The target was a DNA-directed RNA polymerase from Thermoproteota, possibly a single domain of it.

Target sequence: MPNMKQYTERDYIDEKLLMAVDKAAEILAEHISEWSDTIDAYWLLRRHEDEVGIPVTYDIVEQAVEKVRKTLESTDHSVSQVKV

Starting minibinder sequence: SIREEFKKKFKEFREFAKRNLERLKKAENSEEAEEIYQELIEAGRRVLMDIQYRLEDAEDEELKKIREELVEELYKIWRKEKPEYKKEIAKLNQ

Computed backbone of the complex, before any changes:
């Protein structure tokens, strides 16, 4: 059998990225009144980097912001100030 | 140096933000004002992306410290400029 630990580490890294975006979105939602654009969101998430679990990049921030926006839209509540 | 490189970028961003604010003061409606505000956001995003690109693979603690300094400087500018934009947008909504 090939070394399955190598494939597991790559899968683990991919899962950490997905978990980081989910956690970042949770943090942004919990602090919804503290940010209104991606620059604010980036700054906020940098202060919570230990909770995010990996270094906060702008790509993580954009994905987290979009996730929050989609969640708010799915509740039939328009929150137009939460935009990229 | 990296710090001097970004000192120039921050100066350019501050100068852009001020010119762009003057455009905002002349906006005729909320739609135009929002577009002008989005230009500020895009300009800030580009500087932030430049910081990330320049220091993306920083493993050295000094380089990590420089990255934090640059992000903090960008946010200092952001905190100063954003409220001025919001004030002008609020005038249009009266």
């Amino acid at each position: 059998m090939p070394n399955m630990k190598q494939y597991t580490e790559r899968d683990y890294i991919d899962e950490k990225l997905l978990m980081a975006v989910d956690k970042a979105a949770e943090i942004l939602a919990e602090h919804i009144s503290e940010w209104s654009d991606t620059i604010d969101a980036y700054w906020l998430l940098r202060r919570h980097e230990d909770e995010v679990g990996i270094p906060v990049t702008y790509d993580i921030v954009e994905q987290a912001v979009e996730k929050v926006r989609k969640t708010l839209e799915s509740t039939d509540h328009s929150v137009s100030q939460v935009k990229v | 140096s990296i710090r001097e490189e970004f000192k120039k970028k921050f100066k350019e961003f501050r100068e852009f933000a001020k010119r762009n604010l003057e455009r905002l003061k002349k906006a005729e409606n909320s739609e135009e004002a929002e577009e002008i505000y989005q230009e500020l956001i895009e300009a800030g995003r580009r500087v932030l992306m430049d910081i990330q690109y320049r220091l993306e693979d920083a493993e050295d603690e000094e380089l990590k410290k420089i990255r934090e300094e640059l992000v903090e400087e960008l946010y200092k500018i952001w905190r100063k400029e954003k409220p001025e934009y919001k004030k002008e947008i609020a005038k249009l909504n009266q």

All structures and binding effects described here were computed, and none was measured.

The first step put lysine in place of Trp78, on the binder's third helix. Predicted recognition of the target was poorer than in the parent sequence, so tryptophan stayed. Its ring had packed against the target's Asp37 and Ile39 and hydrogen-bonded to Asp40. The lysine variant could not be placed reliably, so its contacts were unknown, but a thin, flexible chain plausibly made a poor substitute for that broad ring.

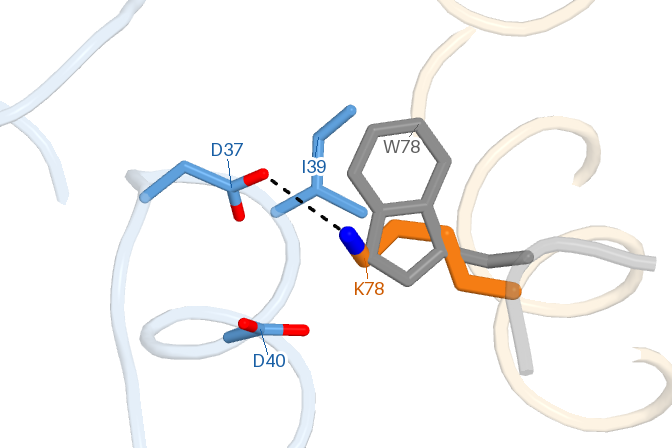
Lysine (orange) in place of Trp78 (gray), with the target's Asp37, Ile39 and Asp40 in blue. Throughout, dashed lines are the polar contacts of just the one model drawn; a bond that most other predictions lack is treated as absent in the text.

Next came isoleucine in place of Leu48, on the second helix, and leucine in place of Val71, on the third. Judged against the parent sequence, the modelled hold was far firmer, and both changes were carried forward. Ile48 kept leucine's contacts with the target's Tyr42 and Tyr58 and added Trp43. Leu71 stayed against Tyr42 but exchanged Trp43 for the target's Arg46. Elsewhere in the binder, Leu74 replaced Glu72 against Trp43, and Tyr75 lost its hydrogen bond to the target's Asp40. A better hydrophobic fit around the aromatic rings seemed likely, though neither change could be credited alone.

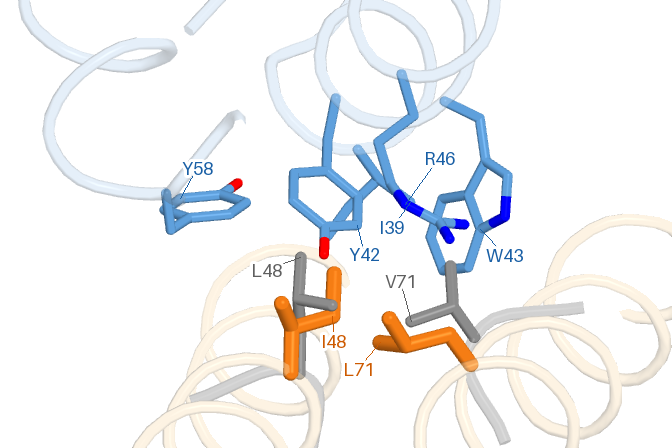
Isoleucine in place of Leu48 and leucine in place of Val71, with the target's Tyr42, Trp43, Arg46 and Tyr58.

Histidine in place of Arg45, on the second helix, was predicted to reduce affinity sharply and was discarded. In the parent sequence, arginine lay against the target's Tyr58 and formed a salt bridge with its Glu62. Histidine, shorter and mostly uncharged, kept only the Tyr58 contact, which suggested that the charge pair mattered.

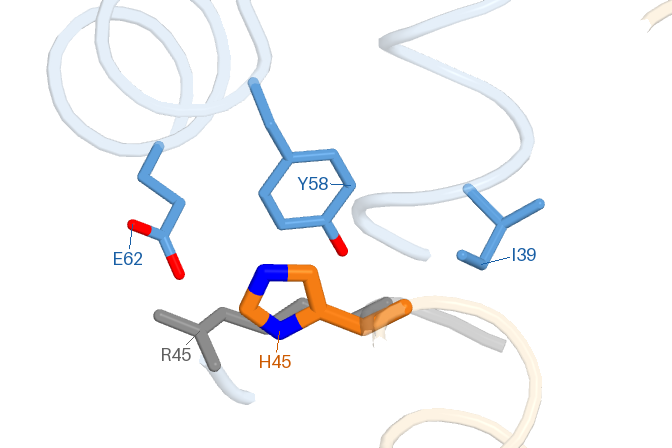
Histidine in place of Arg45, with the target's Tyr58 and Glu62.

Scoring serine in place of Arg45 together with leucine in place of Ile48 suggested poorer binding, and neither was kept. Serine touched and hydrogen-bonded to the target's Tyr58 but made no bridge to Glu62. Leucine met the same aromatic residues as isoleucine, while the binder's Leu71 lost contact with the target's Arg46. The missing bridge was again a plausible cause, although the two changes were not separated.

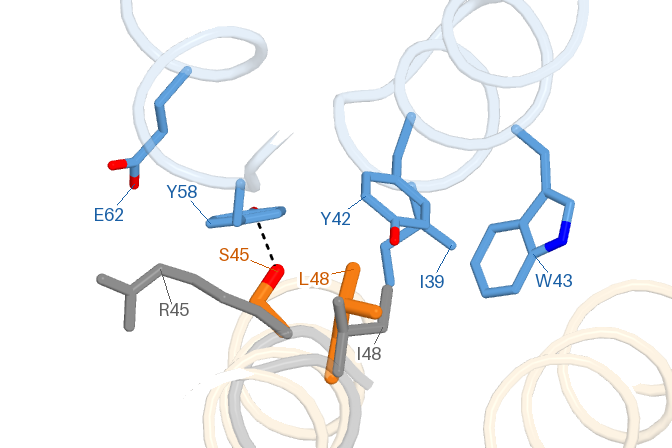
Serine in place of Arg45 and leucine in place of Ile48, with the target's Tyr42, Trp43, Tyr58 and Glu62.

With valine in place of Gln52, on the second helix, computed recognition was about equal to that of the parent sequence, which was retained. Glutamine had only grazed the target's Tyr42, Val56, Thr57 and Tyr58. Valine grazed Tyr42 alone, and the binder's Leu71 stopped packing against that ring. Glutamine apparently had little to lose here.

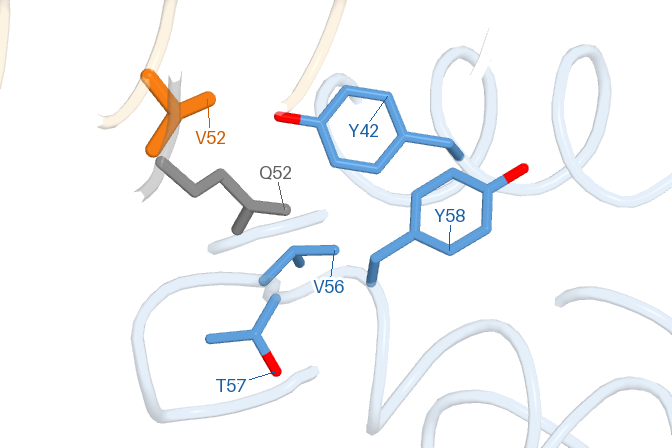
Valine in place of Gln52, with the target's Tyr42, Val56, Thr57 and Tyr58.

Arginine in place of Tyr75, on the third helix, left the predicted hold neither firmer nor looser and was not adopted. Both side chains rested on the target's Trp43, so an aromatic ring seemed unnecessary for that contact. The binder's Trp78 also lost its packing against the target's Asp37, at no evident cost.

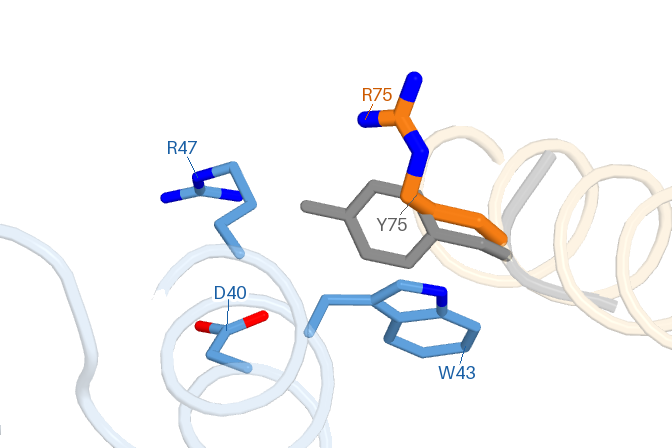
Arginine in place of Tyr75, with the target's Asp40, Trp43 and Arg47.

Threonine in place of Ile48 was predicted to reduce affinity greatly, so isoleucine remained. Of the target's Tyr42, Trp43 and Tyr58, threonine reached only Tyr58. The binder's Leu71 and Leu74 also lost their respective contacts with the target's Arg46 and Trp43. Threonine branches like isoleucine but is smaller and polar, and it probably left this hydrophobic patch underfilled.

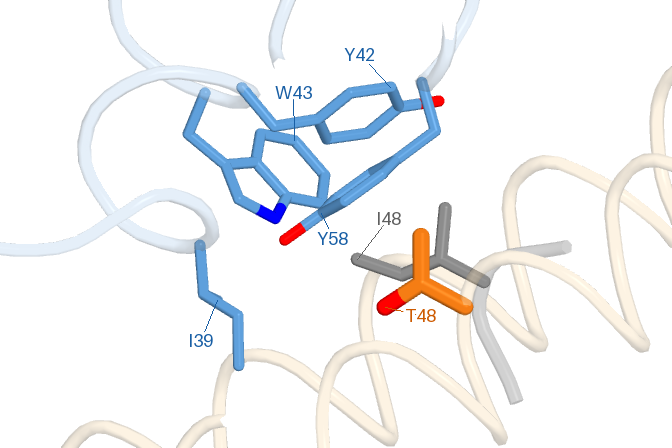
Threonine in place of Ile48, with the target's Ile39, Tyr42, Trp43 and Tyr58.

Scoring tyrosine in place of Lys82, on the third helix, suggested poorer binding, and the change was dropped. Lysine had hydrogen-bonded to the target's Ser36 and formed salt bridges with Asp37 and Asp40. Tyrosine hydrogen-bonded to all three and packed against both aspartates, but neutral contacts apparently could not replace a positive charge. Among other shifts, the binder's Ile48 lost the target's Trp43, and its Glu68 came near the target's similarly charged Glu49.

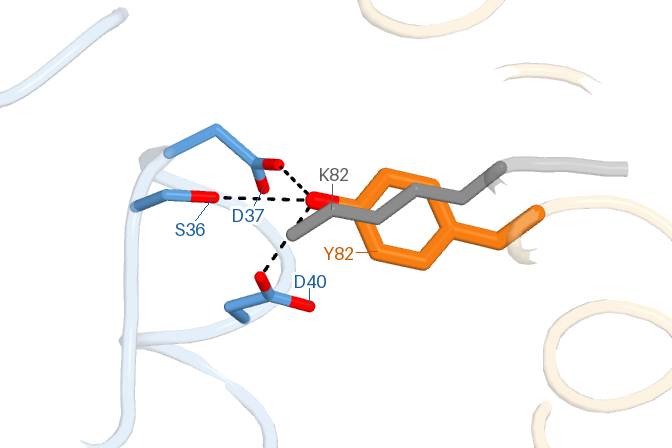
Tyrosine in place of Lys82, with the target's Ser36, Asp37 and Asp40.

With glutamate in place of Gln52, predicted recognition improved, and this variant became the parent sequence. Where glutamine had made only glancing contacts, glutamate hydrogen-bonded to the target's Tyr42 and the backbone of Tyr58, and packed against Thr57 and Tyr58. Its carboxylate, a strong hydrogen-bond acceptor, probably anchored the site as neither glutamine nor valine had.

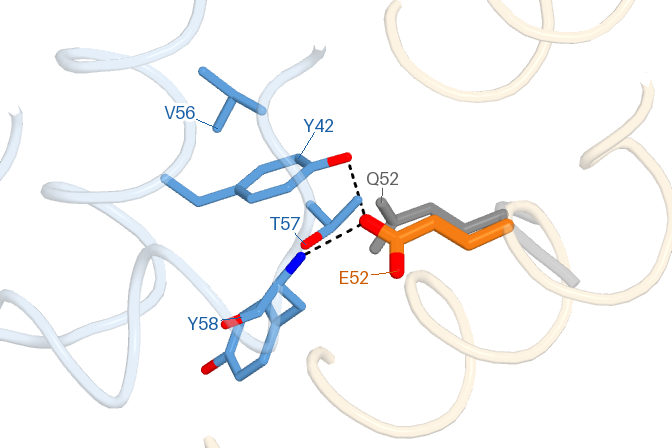
Glutamate in place of Gln52, with the target's Tyr42, Val56, Thr57 and Tyr58.

The following step combined glutamate in place of Arg45 with serine in place of Leu71. Judged against the parent sequence, the computed hold was far looser, and both were rejected. Glu45 still touched the target's Tyr58 but now faced Glu62 with a like charge. Ser71 hydrogen-bonded to the target's Arg46 but gave up leucine's packing against it and Tyr42. Repulsion, lost packing or both could have been responsible, despite a new contact between the binder's Ile48 and the target's Ile39.

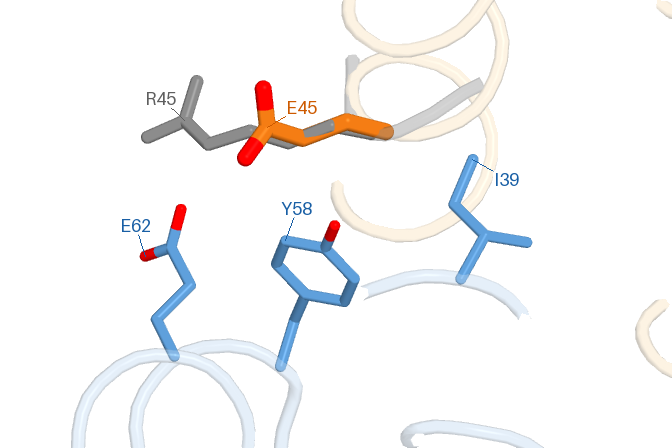
Glutamate in place of Arg45, with the target's Ile39, Tyr58 and Glu62.

Glutamate in place of Tyr75 was predicted to enhance affinity and was carried forward. It kept the packing against the target's Trp43 and added a salt bridge to Arg47, which neither tyrosine nor arginine had offered and which probably explained the gain. The binder's Ile41 and Ile48 also came to rest against the target's Ile39. Less favorably, its Arg79 approached the target's Arg47, and its Glu52 stopped packing against Tyr58.

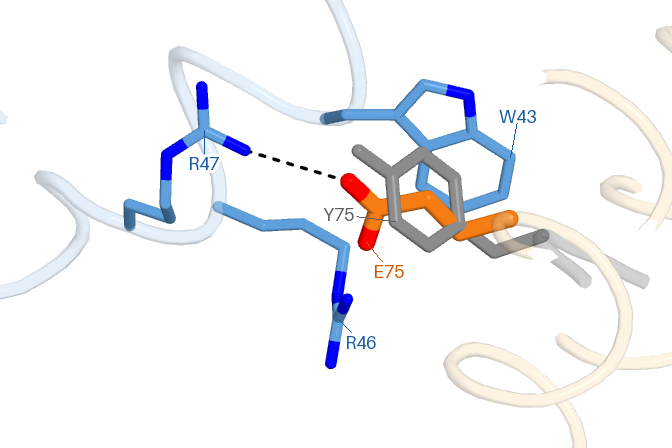
Glutamate in place of Tyr75, with the target's Trp43, Arg46 and Arg47.

Scoring alanine in place of Ile41, on the second helix, with glutamine in place of Lys65, on the third, suggested poorer binding, so the parent sequence stood. Isoleucine had packed against the target's Asp37 and Ile39, whereas alanine merely brushed Ile39. Neither residue at binder position 65 made a lasting contact. Lost bulk at position 41 was therefore the likelier cause, although it was not tested alone.

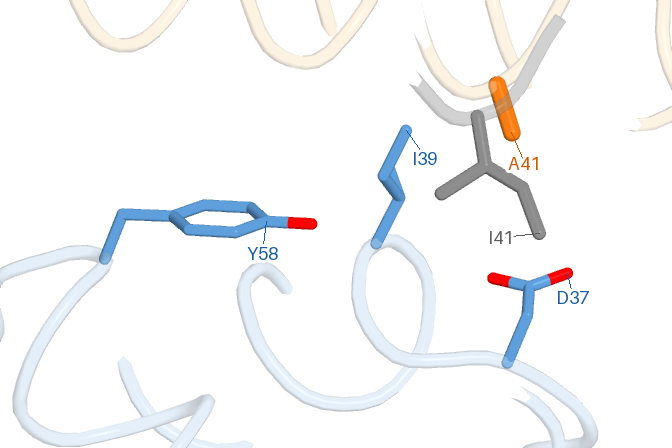
Alanine in place of Ile41, with the target's Asp37, Ile39 and Tyr58.

With lysine in place of Arg45, modelled recognition matched that of the parent sequence, and arginine was kept. Lysine preserved both the packing against the target's Tyr58 and the salt bridge to Glu62. Set beside the histidine, serine and glutamate variants, this suggested that a long, positively charged side chain was what counted.

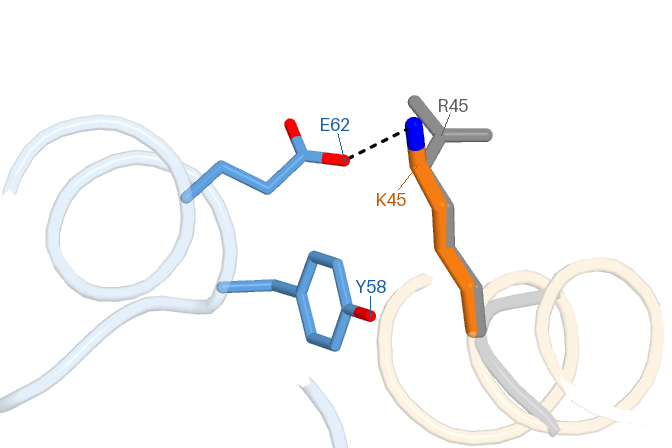
Lysine in place of Arg45, with the target's Tyr58 and Glu62.

Serine in place of the binder's own Arg46, on the second helix, left the expected hold much as it was and was not taken up. Neither side chain engaged the target consistently. The binder's Ile41 lost contact with the target's Ile39 without apparent penalty.

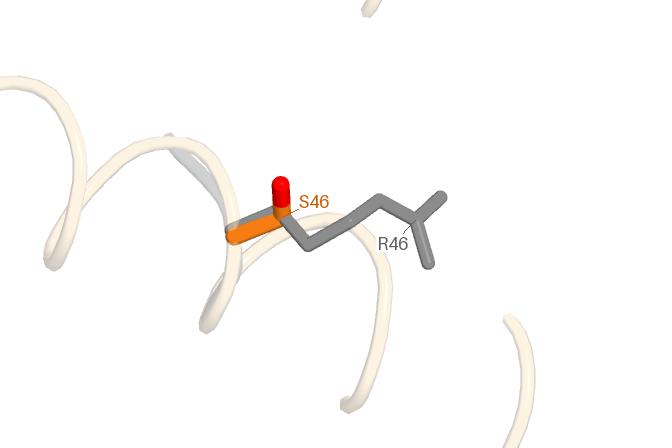
Serine in place of the binder's Arg46, with no target residue near enough to draw.

Arginine in place of the binder's Glu39, also on the second helix, was predicted to preserve affinity, and the parent sequence stayed. Neither residue made a stable contact with the target, which probably explained why even reversing the charge mattered little.

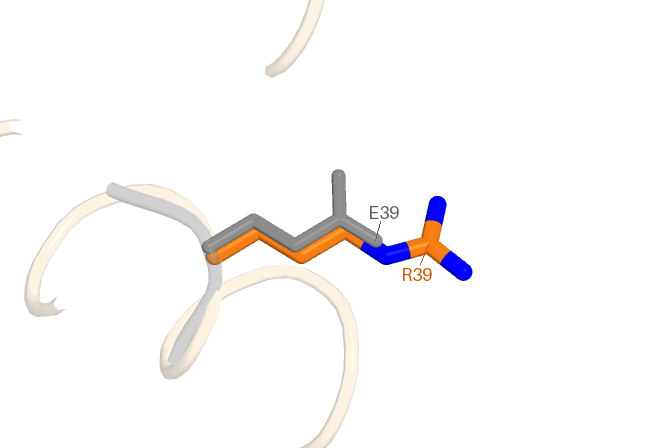
Arginine in place of the binder's Glu39, with no target residue within drawing range.

Scoring arginine in place of Glu39 together with lysine in place of Arg45 suggested essentially unchanged binding, and the pair was not adopted. The binder's Arg39 again stayed clear of the target, while Lys45 maintained the contacts with the target's Tyr58 and Glu62. Two individually neutral changes thus remained neutral together.

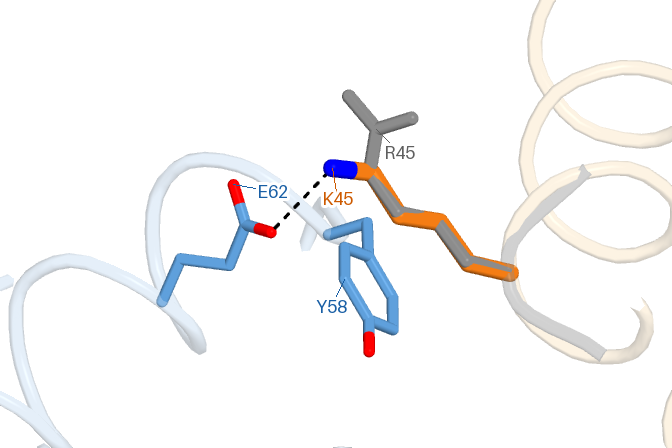
Lysine in place of Arg45, shown beside the target's Tyr58 and Glu62.

The best design carried isoleucine in place of Leu48, glutamate in place of Gln52, leucine in place of Val71 and glutamate in place of Tyr75. It was predicted to bind far better than the starting design, with a confidently modelled interface.

Final sequence: SIREEFKKKFKEFREFAKRNLERLKKAENSEEAEEIYQELIEAGRRVIMDIEYRLEDAEDEELKKIREELLEELEKIWRKEKPEYKKEIAKLNQ

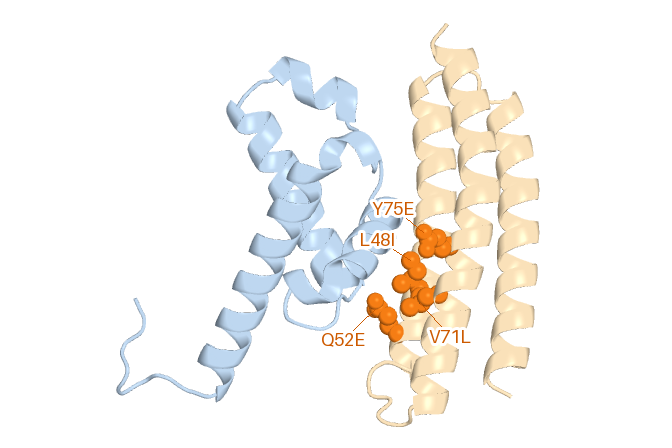
The whole final complex, with the target in pale blue, the binder in pale orange and the side chains that differ from the start as orange spheres.

Overall, the predictions favored bulky hydrophobic side chains against the target's Ile39, Tyr42, Trp43 and Tyr58. The binder's Ile48 and Leu71 supplied these, supported by Leu74 and probably Ile41, while Trp78 covered the target's Ile39 and hydrogen-bonded to Asp40.

Around that core, they favored matched polar partners: arginine or lysine at binder position 45 for the target's Glu62, lysine at 82 for Asp37 and Asp40, glutamate at 75 for Arg47, and glutamate at 52 for hydrogen bonds to Tyr42 and the Tyr58 backbone. Binder positions 39 and 46 tolerated the changes tried. The predictions argued against replacing Trp78 with lysine, removing the positive charge at 45 or 82, and putting a small polar residue at 48. Shrinking the side chains at 41 or 71 also looked unfavorable, though that evidence came only from paired changes.